The target is a head-tail adaptor protein from Clostridium, possibly a single domain of it.

Target sequence: MNDMKNRKINILHYVEYENELGETDKKLDYLVKNIWAYYRHATTKETQQAIIANTEVQAVFKINWRNDIDLDCIIEYNGKKYYITDIDDLEGYKSDLKITAYTKDNYNENN

Starting nanobody, numbered sequentially along the chain: QVQLVESGGGLVQPGRSLRLSCAASGYTIKGKGLAWYRQAPGKQRELVASIISRYLINYADSVKGRFTISRDNGKNTVYLQMNSLKPEDTAVYYCNVSLGEYWGQGTQVTVSS

Folding the sequences together gives this model.
């Protein structure tokens, strides 16, 4: 049984630009918008495997395979930014990418 | 099959530098967190440096400003540049790929007169 990709997400990446002072700076820009993803909360094991503190809310996204996503990308979903900690190409079959990411924002804050 | 091959260890005098490399095969590191750990005789293994992305890099306090972790996804390799080495840095250094799941066999670094 395949997990349903029934959530919409955006993926951002940093791009460099020259600011008004002539200095190299960087900004977030959309790599891709409005793609379908599977979404769930990470398991305890997945959270403990992250190098980052395991007290933060962790999420798992699954999207169709693509070759332009790396760990420097950021997922935007439901008003939150998720910072990627792991990308699994599911044994290299080029079918799906499983992305583990974290955010500090809980969905139940302030009702 | 996943293999991690560490290199660059050795015996050096205090104040000198070494660059450790860990090349992965049978596994693509592009989407994985990478780390260096070390273990001195009689001590617990400790994190030295970790890198997930260019924005998520951490160092042990004892090595900040002296050590730099980096990755080259094209060469499927993680590096540890170790400058201003001290006798206290003497240890077996292990690379780690994919959130602790895969480990190298270690390379000895000895800092001594």

Nothing here is measured: all structures and all effects on binding are model predictions.

The first mutant, K30T+K32Y+S53D, is a large predicted loss. In the starting binder, Lys30 of CDR1 hydrogen-bonds to the backbone of target Asn67 and rests against target Asp70, while Lys32 forms a salt bridge with target Asp86. Ser53 of CDR2 touches target Leu71. The mutant has no reliable pose. Removing positive charge and adding negative charge plausibly suits this acidic surface poorly, but the mutations cannot be judged separately.

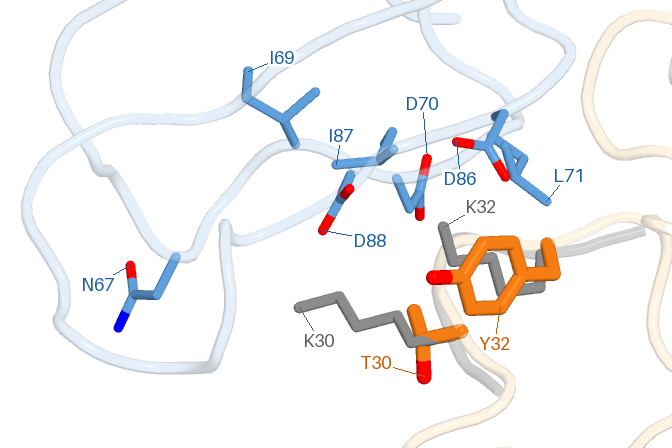
K32Y and K30T laid onto the earlier pose near target Asn67, Asp70 and Asp86, with old side chains gray, new ones orange and target residues blue. Only one of the repeated predictions is pictured each time, with dashes for its possible hydrogen bonds; the text counts only contacts that most of the models share.

N58K leaves predicted binding essentially unchanged. Asn58 in CDR2 has no steady partner, and the longer lysine only grazes target Ile51 and Asn54. The starting design is retained.

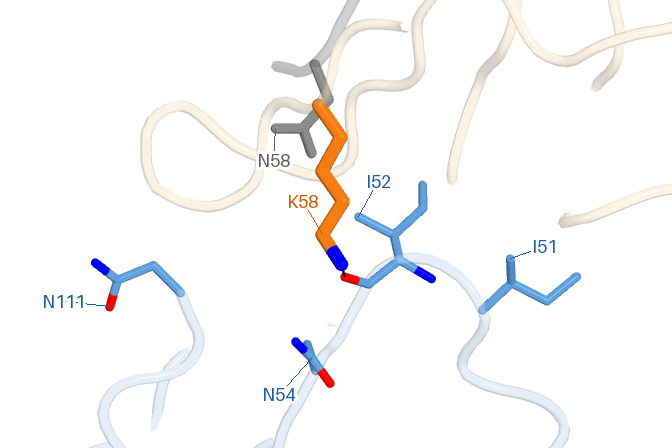
N58K with target Ile51 and Asn54.

G31L is also neutral in the prediction and is not kept. Gly31 in CDR1 makes a backbone-to-backbone hydrogen bond with target Ile87. Leucine preserves that bond and adds side-chain contact with the same residue, so there is room here, although filling it brings no clear benefit.

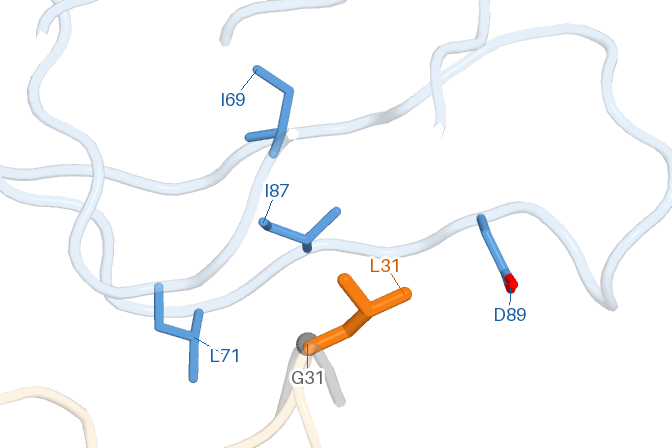
G31L with target Leu71 and Ile87.

I52L brings a large predicted loss. The binder's Ile52, in CDR2, sits against target Ile51 and Thr85, and with leucine the complex cannot be placed reliably. These side chains are equally large and both hydrophobic, which suggests that shape matters here.

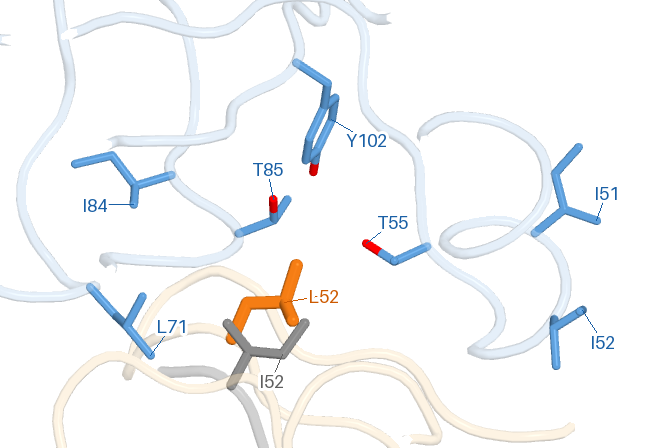
I52L with target Ile51 and Thr85.

For K30R+G31N+Y55R, the model predicts a loss. The pose shifts, and Arg30 keeps none of the lysine's steady contacts. Asn31 retains the backbone bond to target Ile87 and also touches target Leu71. In CDR2, Arg55 lies against target Tyr14 as the tyrosine did, but brings positive charge near target Lys26. Either that repulsion or the lost contacts at position 30 could contribute.

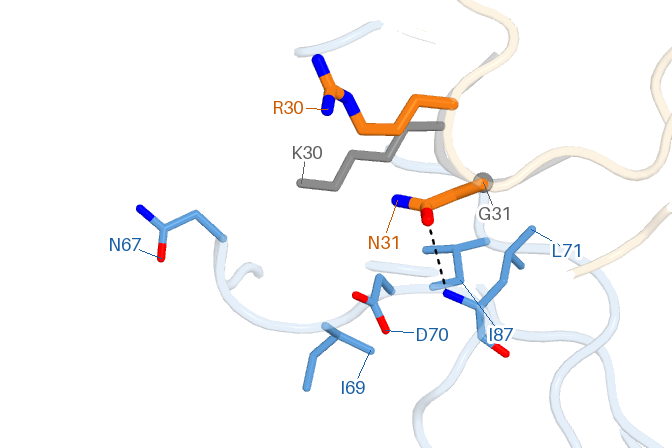
G31N and K30R with target Asn67, Asp70, Leu71 and Ile87.

K32Q alone causes a large predicted loss. Glutamine is long and polar, but it lacks the charge for the salt bridge that binder Lys32 makes with target Asp86, and no dependable pose emerges. This points to the charge pair as an anchor.

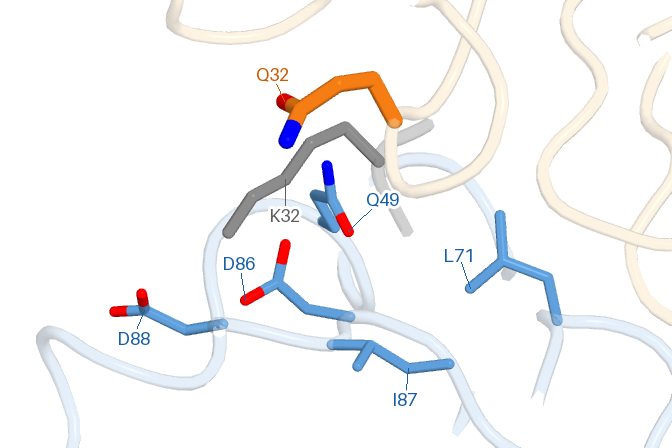
K32Q with target Asp86 and Asp88.

S53N gives a predicted gain and becomes the best design so far. Like serine, the binder's Asn53 touches target Leu71, but its amide also reaches the backbone of target Ile84, in a strand. This added hydrogen bond is the likely source of the gain.

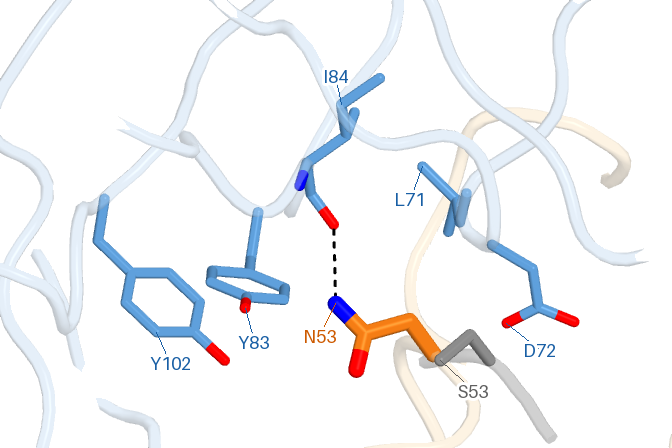
S53N with target Leu71 and Ile84.

A large predicted loss follows from N53I+R54G+L56Y, all in CDR2. Isoleucine cannot make the side-chain bond to target Ile84. Glycine removes the side chain of binder Arg54, which lies against target Tyr14 and Asp72, and tyrosine adds bulk where binder Leu56 meets target Tyr102. With no trustworthy pose, the cause stays unresolved.

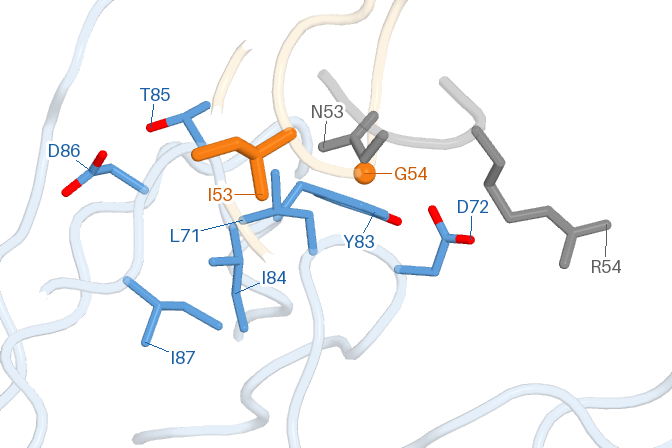
N53I and R54G laid onto the earlier pose near target Leu71, Asp72 and Ile84.

K30R+K32R+S98G is a large predicted loss as well. Arg32 forms salt bridges with target Asp86 and Asp88, but Arg30 only brushes the loop that lysine held, and Gly98 in CDR3 scarcely reaches target Asp86. Meanwhile binder Asn53 trades its bond to target Ile84 for one to Leu71, and binder Arg54 leaves target Tyr14. Extra salt bridges apparently do not make up for the disruption elsewhere.

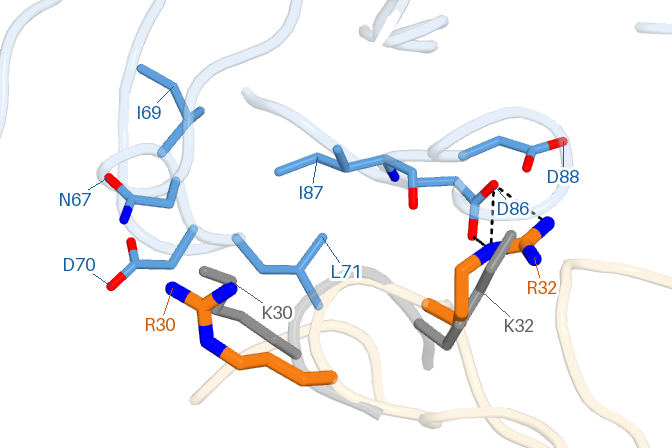
K32R and K30R with target Asn67, Asp70, Asp86 and Asp88.

Y55S produces a large predicted loss. In the best design so far, binder Tyr55 hydrogen-bonds to target Tyr14 and nestles against it and Tyr83. Serine finds no steady partner, and binder Lys30 also slips off target Asp70. In this setting, new contacts from binder Asn53 and Arg54 to target Asp72 seem insufficient to compensate.

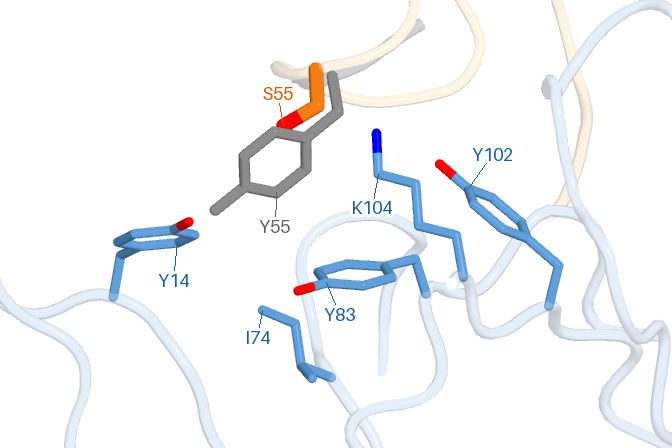
Y55S with target Tyr14 and Tyr83.

With G31N, the result is a predicted loss. Asn31 keeps the backbone bond and leans on target Ile87, yet the pose shifts: binder Lys30 leaves target Asn67 and Asp70, and binder Arg54 leaves target Tyr14. Since leucine was tolerated, the trouble is probably less size than a polar amide beside a hydrophobic residue.

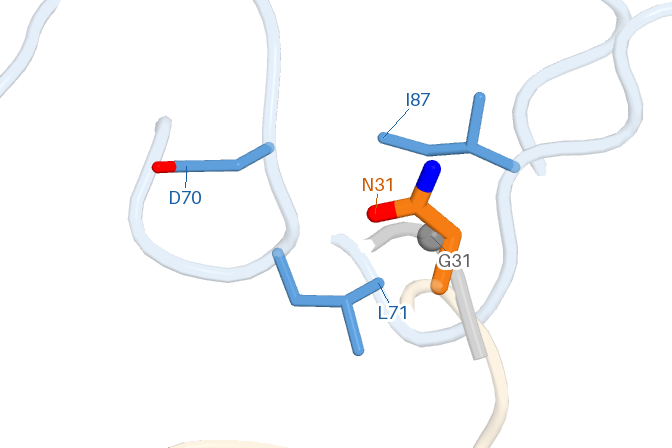
G31N with target Asp70, Leu71 and Ile87.

G31P+N53E+L99M leads to a large predicted loss, without a credible pose. Proline has no backbone NH and restricts the loop where binder residue 31 bonds to target Ile87. Glutamate cannot donate a hydrogen bond to target Ile84 as asparagine can. Leu99 in CDR3 has no steady contact to lose, so the other mutations are likelier causes, though none is isolated.

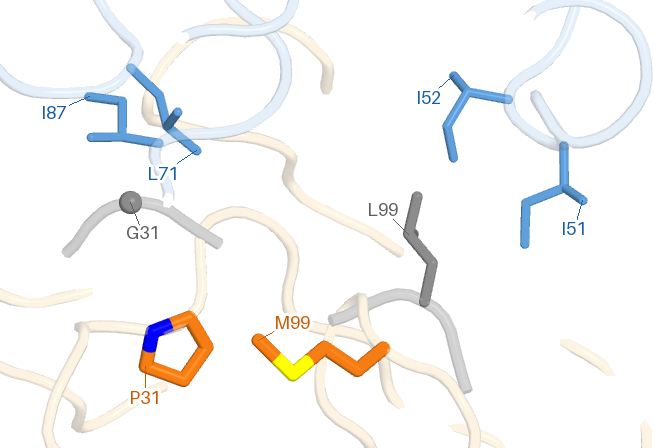
L99M and G31P laid onto the earlier pose near target Ile51, Ile52 and Ile87.

G31M+I52F+S98A earns a predicted gain and is carried forward, together with Asn53. Met31 keeps the backbone bond to target Ile87 and adds a hydrophobic side chain against it. Phe52 reaches target Ile51 and Thr85, where the isoleucine had by now been touching only Thr85. Ala98, like serine, has no steady partner. Fuller hydrophobic packing is a reasonable explanation, but the credit belongs to the combination.

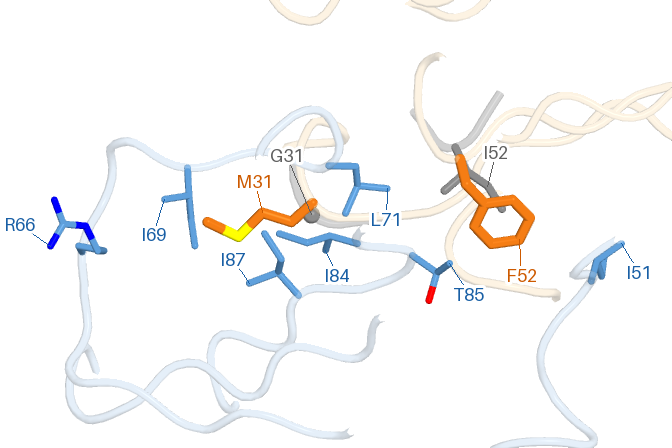
G31M and I52F with target Ile51, Thr85 and Ile87.

The outcome for N53G+R54Y+L56R is a large predicted loss. Gly53 gives up the bond to target Ile84, and Tyr54 keeps only its backbone bond to target Asp72. Arg56 leaves the leucine's partners, target Ile52 and Tyr102, to bond with the backbone of target Leu71 and Ile84. The pose moves and binder Lys30 loses its hold, so the new bonds may come at the expense of CDR1.

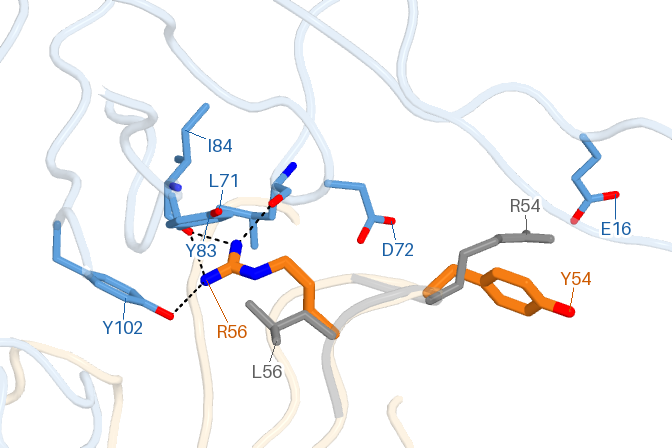
L56R and R54Y near target Leu71, Asp72, Tyr83 and Ile84, with the old binder laid onto the new pose.

F52L registers a predicted loss. Leucine still touches target Thr85 but exchanges target Ile51 for target Ile52. Leucine has now fared worse than both isoleucine and phenylalanine, suggesting that its shape fits poorly. The binder keeps Phe52.

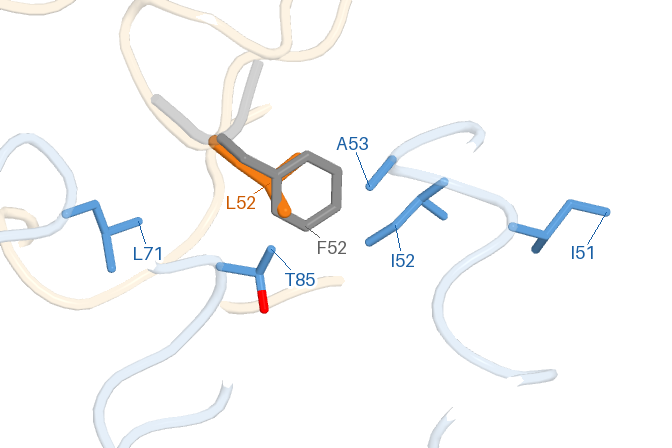
F52L with target Ile51, Ile52 and Thr85.

Y55I makes no appreciable predicted difference and is not adopted. Isoleucine stays against target Tyr83 but gives up the hydrogen bond and packing with target Tyr14. In this design, those tyrosine contacts appear dispensable.

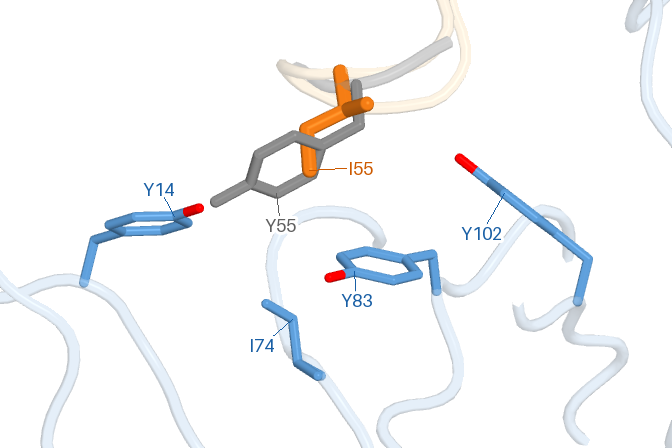
Y55I with target Tyr14 and Tyr83.

M31N+F52I+Y55R incurs a large predicted loss. The binder's Ile52 no longer reaches target Ile51, and Arg55 holds target Tyr14 but loses Tyr83. Asn31 keeps the backbone bond to target Ile87, yet the pose shifts and binder Lys30 comes away from its partners. This echoes G31N alone, although the other mutations may add to the damage.

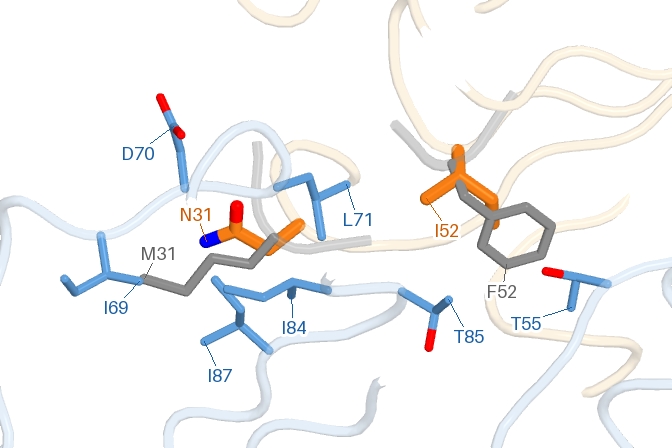
M31N and F52I with target Leu71, Thr85 and Ile87.

For K32T+G33N+L56F, a large loss is predicted, and no convincing pose is found. Threonine removes the salt bridge to target Asp86 and the lysine's bond to the backbone of target Ile87. Asn33 adds bulk in CDR1 close to target Leu71 and Thr85, and Phe56 enlarges the side chain facing target Ile52 and Tyr102. Judging from K32Q, losing the lysine could be enough.

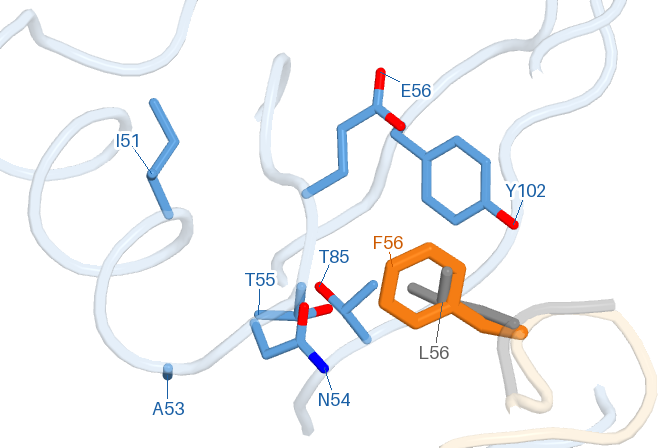
L56F with target Ile51, Thr55 and Tyr102.

Y55S, now made alongside Met31, Phe52 and Ala98, yields a predicted gain and is kept. Serine gives up target Tyr14 and Tyr83 and only skims target Tyr102 and Lys104. The new contacts arise elsewhere: binder Phe52 meets target Asn54 and Thr55, and binder Asn53 hydrogen-bonds to target Tyr102. Perhaps the smaller side chain lets CDR2 settle in a way that pays off with phenylalanine present. The same mutation was a large predicted loss earlier, so its effect depends on the surrounding sequence.

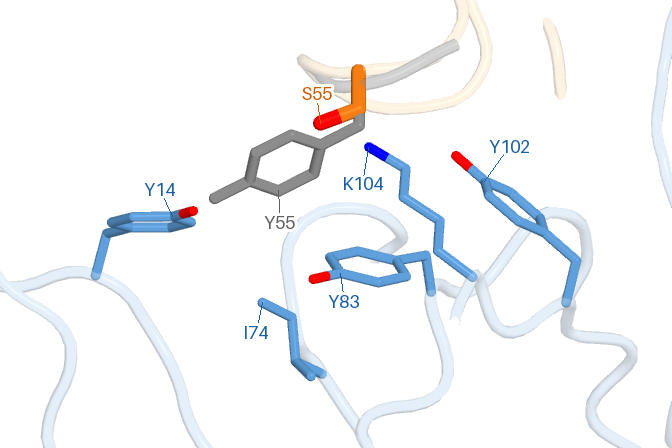
Y55S with target Tyr14, Tyr83, Tyr102 and Lys104.

The best design overall carries G31M+I52F+S53N+Y55S+S98A. It shows a large predicted gain over the start, and its interface is modelled with confidence.

Final sequence: QVQLVESGGGLVQPGRSLRLSCAASGYTIKMKGLAWYRQAPGKQRELVASIFNRSLINYADSVKGRFTISRDNGKNTVYLQMNSLKPEDTAVYYCNVALGEYWGQGTQVTVSS

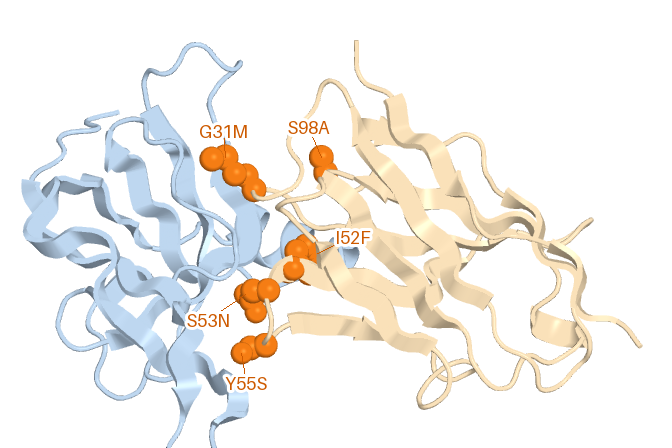
The whole final complex, with the target pale blue, the binder pale orange and side chains that differ from the start as orange spheres.

The predictions favor a binder that grips the target's Ile84 to Ile87 strand and its Asn67 to Asp72 loop with CDR1 and CDR2. In CDR1, they favor lysine at 32 against target Asp86, and lysine at 30 against target Asn67, Asp70 and Leu71, although position 30 was never changed alone. Position 31 should keep its backbone bond to target Ile87, with glycine or a hydrophobic side chain such as methionine.

In CDR2, the favored residues are phenylalanine at 52, against target Thr85, Asn54 and Thr55, and asparagine at 53, bonding to target Ile84 and Tyr102. Arg54, which pairs with target Asp72, and Leu56 are worth keeping, though they were replaced only in combinations. Serine is favored at 55 only in the later background containing Met31, Phe52 and Ala98.

The predictions argue against removing the charge at binder position 32, placing asparagine at 31 or placing leucine at 52. They also discourage changes that pull binder Lys30 off its loop, even when new salt bridges or hydrogen bonds appear elsewhere.